The starting design was a nanobody (VHH) of 119 residues, modelled against an HTH arsR-type domain-containing protein from Propionibacteriales.

Target sequence: MPRIIRPDPVPPMSVTIATRVFASEVLVGLIRYYGQNPGSQTEAAAALDLTTQLVSSNTRLLIDAGVVVEQEKGSGRRGGKYAVDKQRVRELADALLRYSLGE

Starting nanobody: QVQLVESGGGLVQAGGSLRLSCAASGIVSSINAMGWYRQAPGKERELVAGIFIRTGHTYYADSVKGRFTISRDNAKNTVYLQMNSLKPEDTAVYYCAAEVIRPPWRNYWGQGTQVTVSS

A model of the two together, with the target as the first chain:
Amino acid sequence: MPRIIRPDPVPPMSVTIATRVFASEVLVGLIRYYGQNPGSQTEAAAALDLTTQLVSSNTRLLIDAGVVVEQEKGSGRRGGKYAVDKQRVRELADALLRYSLGE
Amino acid sequence: QVQLVESGGGLVQAGGSLRLSCAASGIVSSINAMGWYRQAPGKERELVAGIFIRTGHTYYADSVKGRFTISRDNAKNTVYLQMNSLKPEDTAVYYCAAEVIRPPWRNYWGQGTQVTVSS
């Protein structure tokens, strides 16, 4: 596939990141789950009827993109509580929408 | 308009380190994010690392996590990419990019700096 067929310029940085974050039903489902129910990966797996392996790999992707954050260990909860940075989610979703619509 | 000036590229042995700098000037208040892409011969330009200016959120490609660190000097509108444990596959032209969200929404690019990692 020649690279000259691909649109130039490269999409805005936020759009590229958004395409990874929102790439699957599992990813979107985990964002929704952790947004409503901050908690462990095991709790998410049980609630969504997913394997712990699938939840672990997708949660890592969301952490890497800054969408999911692990709660501070000094807060009285031990590691393994995951929550959503809602502002980050809105930034990425807005980027995807605006770019897709030619705005 | 935004102008980006990169520095810090060069030739280094595998396992070595380099630090890239990118200074932004012009209408910098419209910059949402800054970072680096890279392009090796025959490959597409790929996002390597980014930092969102207002929030400080960072992003790293899987291939560079744990080895590269992006940071920002708020006072100078400058971002840095510290590249450690360099590998031959990191060889590429590295482009500083600034995402500007005012119309037309696009990246602005530096001229590129060559990074070559010899085995």

Residues are numbered sequentially along each chain, without an antibody numbering scheme. All structures and binding effects described here were predicted by computation, and none was measured.

The nanobody sat across a loop near the target's N-terminus and the neighbouring helices. Its framework residues Tyr37, Arg45, Leu47 and Trp109 covered a hydrophobic strip formed by the target's Val10, Met13 and Ile17. From CDR2, Phe52 and Tyr59 also met Ile17, while framework residues Asp62 and Lys65 made salt bridges to the target's Arg20 and Asp64. In CDR3, Glu99 and Asn107 hydrogen-bonded to the target between Pro11 and Ser14, and Trp105 lay against the target's Pro12, Val15, Ala95, Arg98 and Tyr99.

This was the first working design, the reference for new mutations until one improved on it.

## Design 1: Gly50Asn

With Gly50Asn in CDR2, computed binding went down. The glycine had only grazed the target's Met13, whereas the asparagine rested against it. Added contact need not be favorable, and a polar amide may have been a poor neighbour for that hydrophobic side chain. Gly50 was retained.

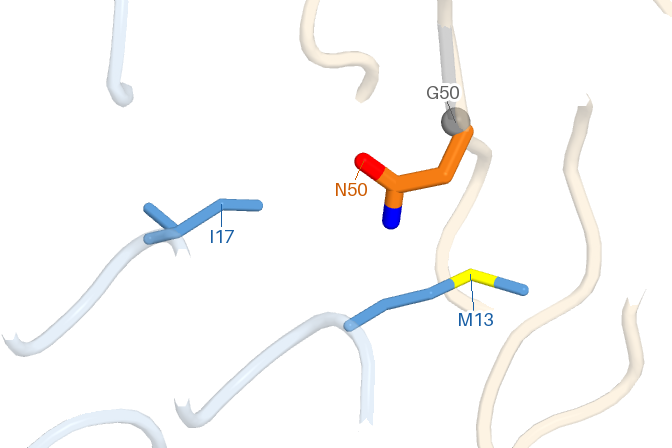
Gly50Asn near the target's Met13 and Ile17, with the old side chain gray, the new one orange and target residues blue, as in every close-up. Only one of the repeated predictions is pictured each time, with dashes for its possible hydrogen bonds; a bond that most other predictions lack is treated as absent in the text.

## Design 2: Phe52Tyr

Phe52Tyr, also in CDR2, sent computed binding up. Phenylalanine had lain against the target's Ile17 and Arg88. Tyrosine kept those contacts, reached Met13 and formed a hydrogen bond to Ser14. The likely advantage was a hydroxyl that found a polar partner while the ring stayed available for packing. This became the working design.

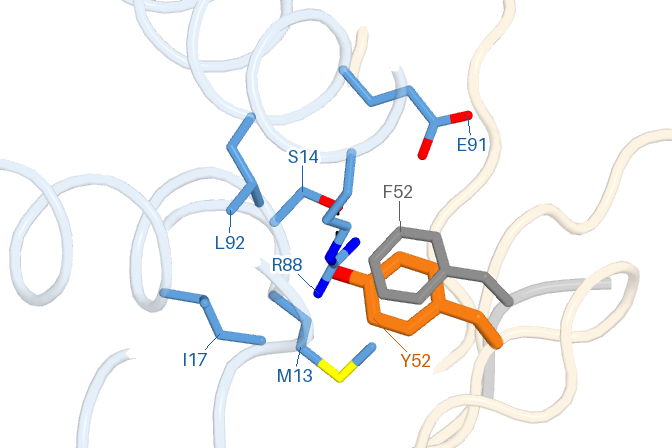
Phe52Tyr among the target's Met13, Ser14, Ile17 and Arg88.

## Design 3: Tyr59Val

Computed binding went down on making Tyr59Val in CDR2. The tyrosine had spanned the target's Ile17, Arg20 and Ala65, with a hydrogen bond to Arg20. Valine touched only Met13 and Ile17, probably too short and too nonpolar to do the same job. A new salt bridge from the binder's Arg54 to the target's Asp85 did not compensate, and Tyr59 stayed.

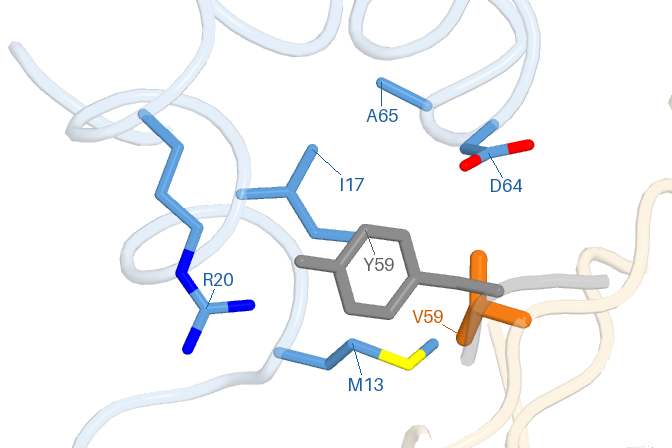
Tyr59Val beside the target's Met13, Ile17, Arg20 and Ala65.

## Design 4: Tyr59Leu and Asn107Arg

Tyr59Leu was combined with Asn107Arg in CDR3, and computed binding went down sharply. Leucine kept only the contact with the target's Ile17. Arginine retained the asparagine's hydrogen bond to the target backbone at Pro11 and added one at Val10, but the pose shifted and the binder's Tyr52 lost its bond to the target's Ser14. Removing Tyr59 plausibly contributed, though the effects could not be separated. Neither mutation was kept.

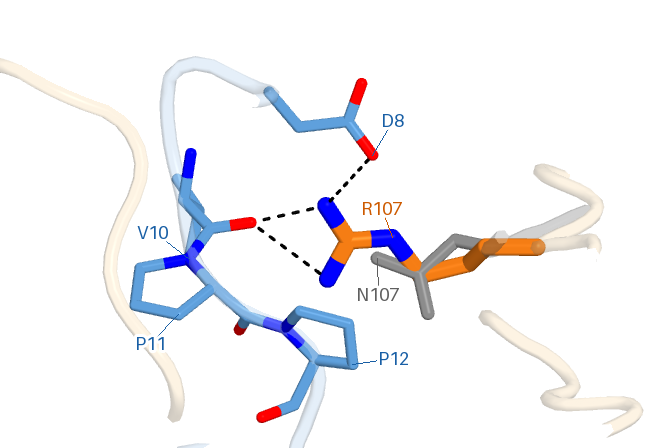
Asn107Arg near the target's Asp8, Val10, Pro11 and Pro12, with the old binder laid onto the new pose.

## Design 5: Thr58Lys and Tyr59Asp

The CDR2 pair Thr58Lys and Tyr59Asp drove computed binding far down. The complex could not be placed reliably, so no new contacts could be read. Thr58 had only brushed the target's Asp64. Aspartate at 59 might seem a natural partner for the target's Arg20, but it removed the ring that covered Ile17 and Ala65, a possible cause of the drop. Both were discarded.

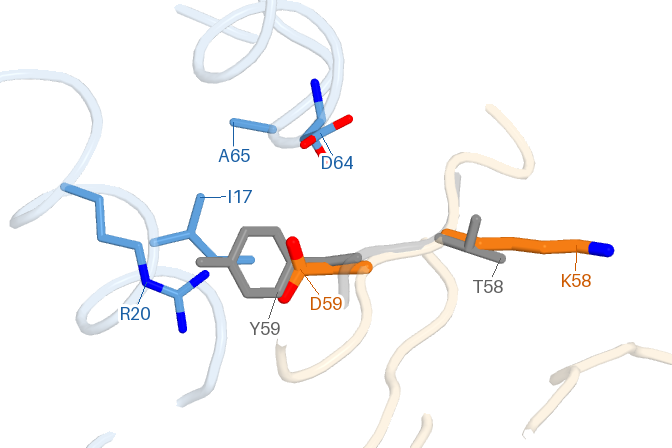
Tyr59Asp and Thr58Lys with the target's Ile17, Arg20, Asp64 and Ala65.

## Design 6: Tyr52Phe and Trp105Ile

When Tyr52Phe was paired with Trp105Ile in CDR3, computed binding went down. The nanobody adopted a different pose. Phe52 lacked the hydrogen bond to the target's Ser14 and lay against Ile17 and Asp64. Ile105 met the target's Ser14, Glu91 and Leu92, away from the tryptophan's site at Pro12, Ala95 and Arg98. The design therefore said little about isoleucine in that original site, and it was set aside.

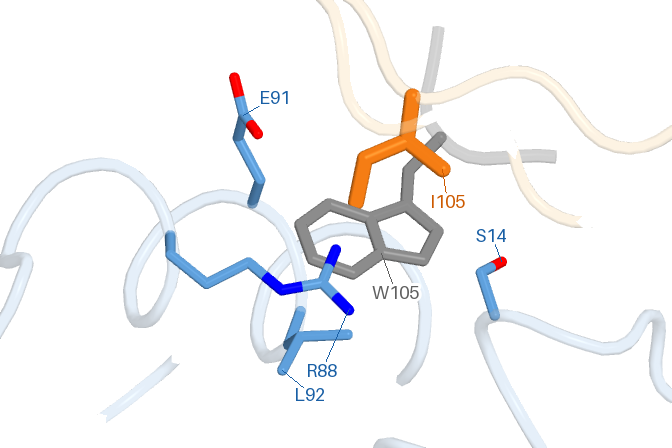
Trp105Ile near the target's Ser14, Glu91 and Leu92, with the old binder superposed on the new pose.

## Design 7: Ile51Val and Asn107Arg

Ile51Val in CDR2, together with Asn107Arg, took computed binding down by a large margin. Position 51 lost its faint touch on the target's Met13. Arg107 gained a salt bridge to the target's Asp8 and bonded to the backbone of Val10 and Pro11, while the binder's Arg45 and Leu47 lost hold of the target's Val10 and Ile17, respectively. These contacts did not readily explain so large a fall. The working design was unchanged.

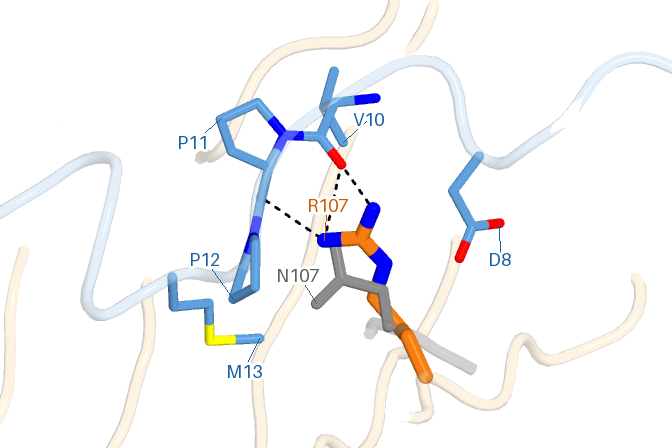
Asn107Arg alongside the target's Asp8, Val10 and Pro11.

## Design 8: Arg102Glu and Trp105Ile

Computed binding went up with two CDR3 mutations, Arg102Glu and Trp105Ile. Isoleucine kept the tryptophan's contacts with the target's Pro12, Ala95 and Arg98, added Tyr99, and made a backbone-to-backbone hydrogen bond with Glu103. A compact side chain may have let the loop settle closer. Position 102 had no persistent partner before or after, although reversing its charge could have helped near the target's Arg98. The credit belonged to the pair, and both entered the working design.

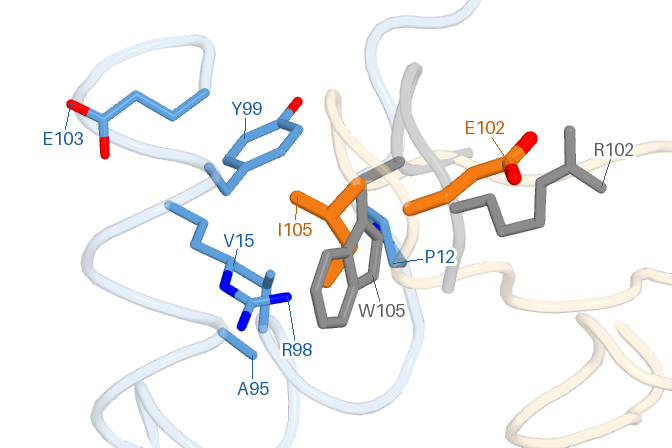
Trp105Ile and Arg102Glu, shown with the target's Pro12, Ala95, Arg98, Tyr99 and Glu103.

## Design 9: Ile105Val

Shortening one side chain, with Ile105Val, brought computed binding down. Valine preserved the backbone bond to the target's Glu103 and still met Pro12 and Arg98, but no longer reached Ala95 or Tyr99. One carbon fewer apparently left this hydrophobic site underfilled, so Ile105 remained.

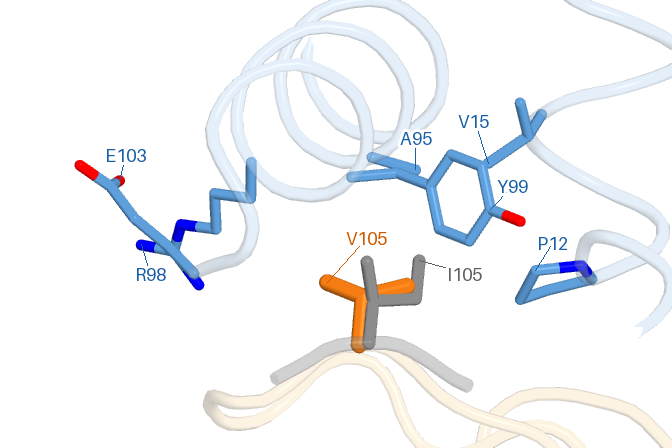
Ile105Val among the target's Pro12, Ala95, Arg98 and Tyr99.

## Design 10: Arg54Thr

Arg54Thr in CDR2 left computed binding about level. The arginine had formed a salt bridge with the target's Glu91, and threonine found no lasting partner. The bridge seemed to be worth little, as is common when charged groups are also well solvated by water. The mutation was not adopted.

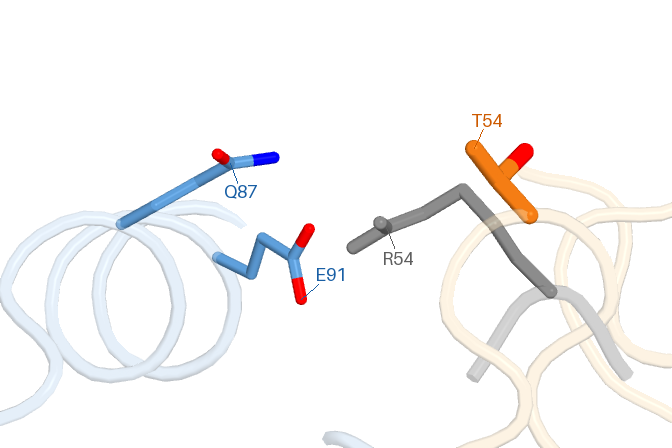
Arg54Thr near the target's Gln87 and Glu91.

## Design 11: His57Ile and Pro104Lys

With His57Ile in CDR2 and Pro104Lys in CDR3, computed binding went up. Histidine had hydrogen-bonded to the target backbone at Asp64 and Gly66; isoleucine instead leaned on the target's Arg88, whose long carbon chain can offer a nonpolar surface. Proline had hardly reached the target's terminal Gly102 and Glu103, while lysine lay against both and bonded to the Gly102 backbone. A positive charge plausibly suited that acidic end of the chain. Either mutation could have supplied the gain, and both joined the working design.

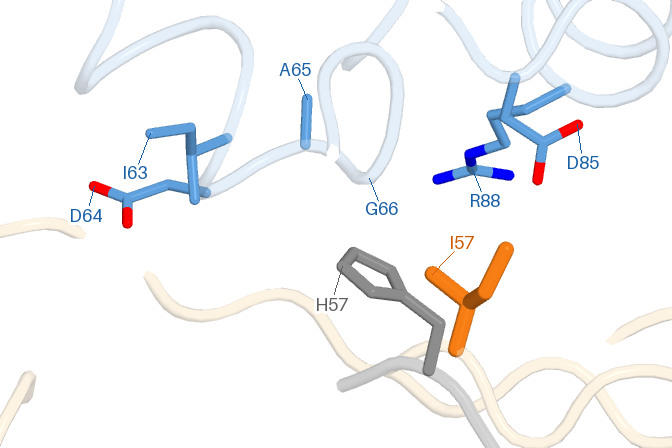
His57Ile with the target's Asp64, Ala65, Gly66 and Arg88.

## Design 12: Tyr52Gln and Ile101Asp

Tyr52Gln, made with Ile101Asp in CDR3, pushed computed binding down. Glutamine hydrogen-bonded to the target's Glu91 but gave up the Ser14 bond and the ring's packing against Ile17, Arg88 and Glu91. Aspartate traded the isoleucine's nonpolar contact with the target's Arg98 for a salt bridge, at the price of sitting near the like-charged Asp94. The binder's Glu102 also lost the bridge it had by then formed with Arg98. Lost packing and repulsion were both plausible costs, and the pair was dropped.

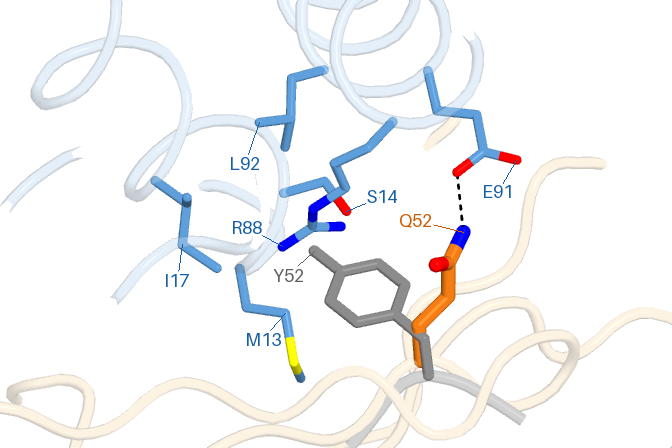
Tyr52Gln beside the target's Ser14, Ile17, Arg88 and Glu91.

## Design 13: Ile105Leu

Computed binding held roughly steady with Ile105Leu. Leucine reproduced the contacts with the target's Pro12, Ala95, Arg98 and Tyr99, and the backbone bond to Glu103. Set beside valine, this suggested that side-chain size mattered more here than the position of the branch. The working design kept isoleucine.

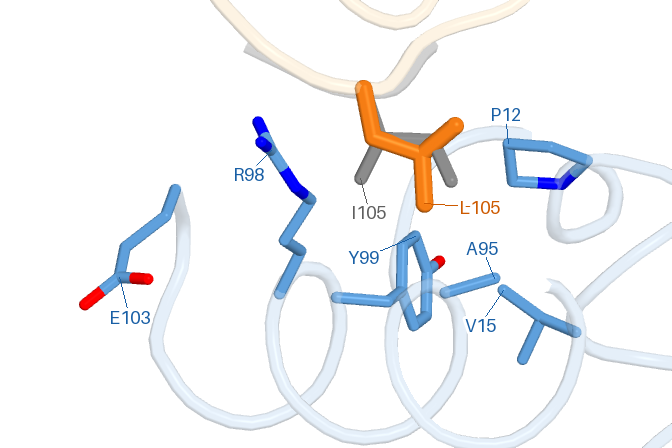
Ile105Leu against the target's Pro12, Ala95, Arg98 and Tyr99.

## Design 14: Ile51Leu and Asn107Ser

Ile51Leu and Asn107Ser together made little difference to computed binding. Position 51 again lost its marginal contact with the target's Met13. Asn107 had been bonding to the target's Val10 backbone and resting on Pro12, whereas serine only skimmed Pro12. Those contacts appeared dispensable, or were offset by new framework packing against the target's Met13 and Ile17. Neither mutation was carried forward.

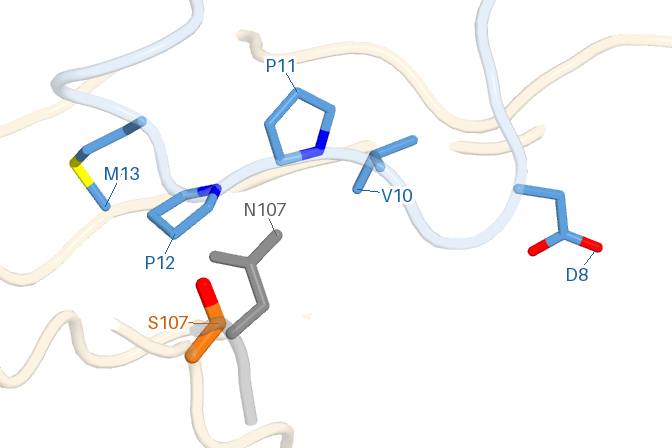
Asn107Ser near the target's Val10, Pro11 and Pro12.

## Design 15: Met34Ile

After Met34Ile in CDR1, computed binding was essentially unchanged. Both side chains made only glancing contact with the target's Met13. Position 34 usually points into a nanobody's core, so a conservative swap probably changed little of what the target saw. Met34 stayed.

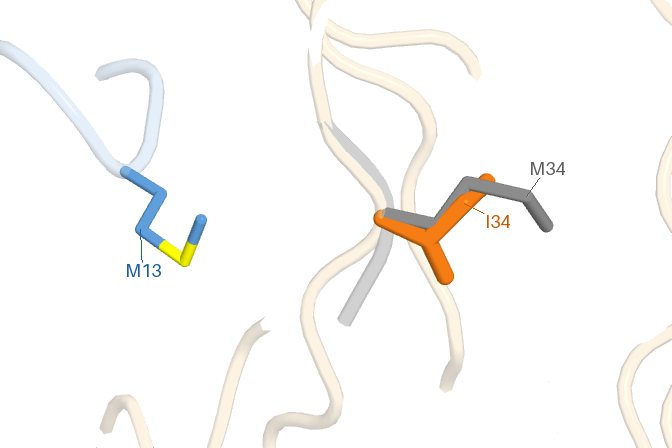
Met34Ile and the target's Met13.

## Design 16: Ile101Phe

Ile101Phe moved computed binding neither up nor down to any clear degree. Phenylalanine kept the contact with the target's Arg98, extended to Ala95 and made a hydrogen bond to Arg98 through its own backbone. The site accommodated a larger hydrophobic group, but the contacts did not show why this brought no gain. Ile101 was retained.

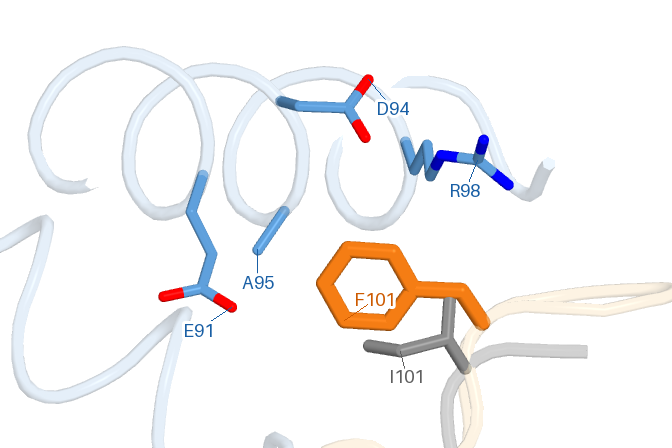
Ile101Phe next to the target's Ala95 and Arg98.

## Design 17: Asn32Asp and Asn107Thr

Asn32Asp in CDR1 with Asn107Thr gave about the same computed binding. Position 32 lost its light contact with the target's Ser14 and Glu91. Threonine, like serine, gave up the bond to the target's Val10 and only grazed Pro12, while the binder's Glu44 gained a salt bridge to the target's Arg6. A small polar residue again seemed tolerable at 107, but the pair was not taken up.

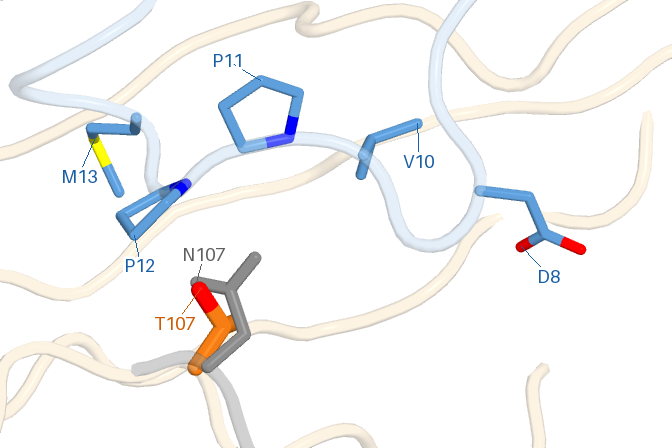
Asn107Thr by the target's Val10, Pro11 and Pro12.

## Design 18: Arg106Tyr and Asn107Arg

For the CDR3 neighbours Arg106Tyr and Asn107Arg, computed binding went down. Position 106 lost a slight contact with the target's Pro12. Arg107 kept the asparagine's contacts and added a bond to the target's Pro11 backbone, which the binder's Tyr37 no longer bonded. Arginine at 107 had now accompanied a decline with three different partner mutations. Its bulk may have disturbed nearby contacts, although it was never tested alone. Both mutations were left out.

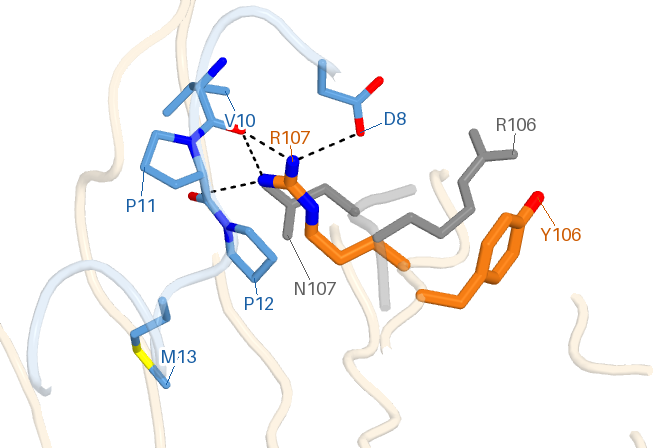
Asn107Arg and Arg106Tyr near the target's Val10, Pro11 and Pro12.

## Design 19: Tyr52Ile and Ile105Trp

Combining Tyr52Ile with Ile105Trp sent computed binding steeply down. Ile52 lost the hydrogen bond to the target's Ser14 and made only faint contact with Met13, Ser14 and Arg88. Trp105 still met the target's Pro12, Ala95 and Arg98, but lost Tyr99 and the backbone bond to Glu103. Both sites appeared to fit less well, though their shares of the loss were unknown. The working design stood.

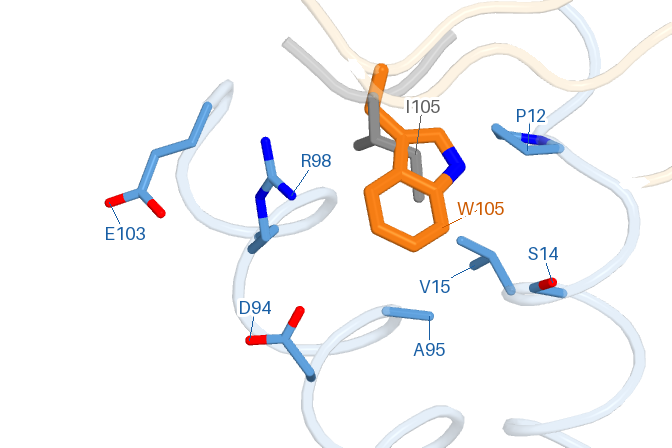
Ile105Trp among the target's Pro12, Ala95, Arg98 and Glu103.

## What the predictions favor

The best design overall was Design 11, carrying Phe52Tyr, His57Ile, Arg102Glu, Pro104Lys and Trp105Ile. Its computed binding was far above that of the start, and its interface was predicted with confidence.

Final nanobody: QVQLVESGGGLVQAGGSLRLSCAASGIVSSINAMGWYRQAPGKERELVAGIYIRTGITYYADSVKGRFTISRDNAKNTVYLQMNSLKPEDTAVYYCAAEVIEPKIRNYWGQGTQVTVSS

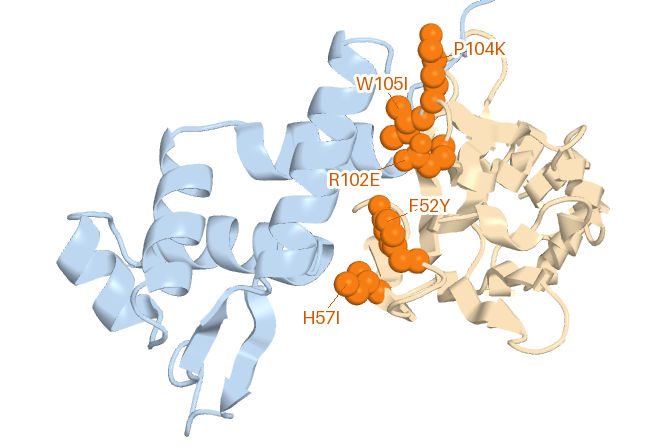
The whole final complex, with the target pale blue, the binder pale orange and side chains that differ from the start as orange spheres.

The predictions favored a binder that covered the target's Val10, Met13 and Ile17 with hydrophobic and aromatic residues, including Tyr37, Leu47 and Trp109. Glu99 supplied hydrogen bonds at the target's Met13 and Ser14, though it was never varied. In CDR2, they favored tyrosine at both 52 and 59, each combining ring packing with a hydrogen bond, to the target's Ser14 and Arg20 respectively.

In CDR3, they favored isoleucine or leucine at 105, filling the site between the target's Pro12, Ala95, Arg98 and Tyr99. Glu102 faced the target's Arg98, Lys104 met its C-terminus, and Ile57 in CDR2 lay against its Arg88, but each was supported only as part of a pair. Position 101 accepted isoleucine or phenylalanine, and 107 accepted small polar residues.

They argued against replacing either CDR2 tyrosine, against asparagine at 50 and against valine at 105. On the weaker evidence of paired mutations, they also disfavored tryptophan at 105, aspartate at 101 and arginine at 107. A new salt bridge was no guarantee of better computed binding when packing was lost along the way.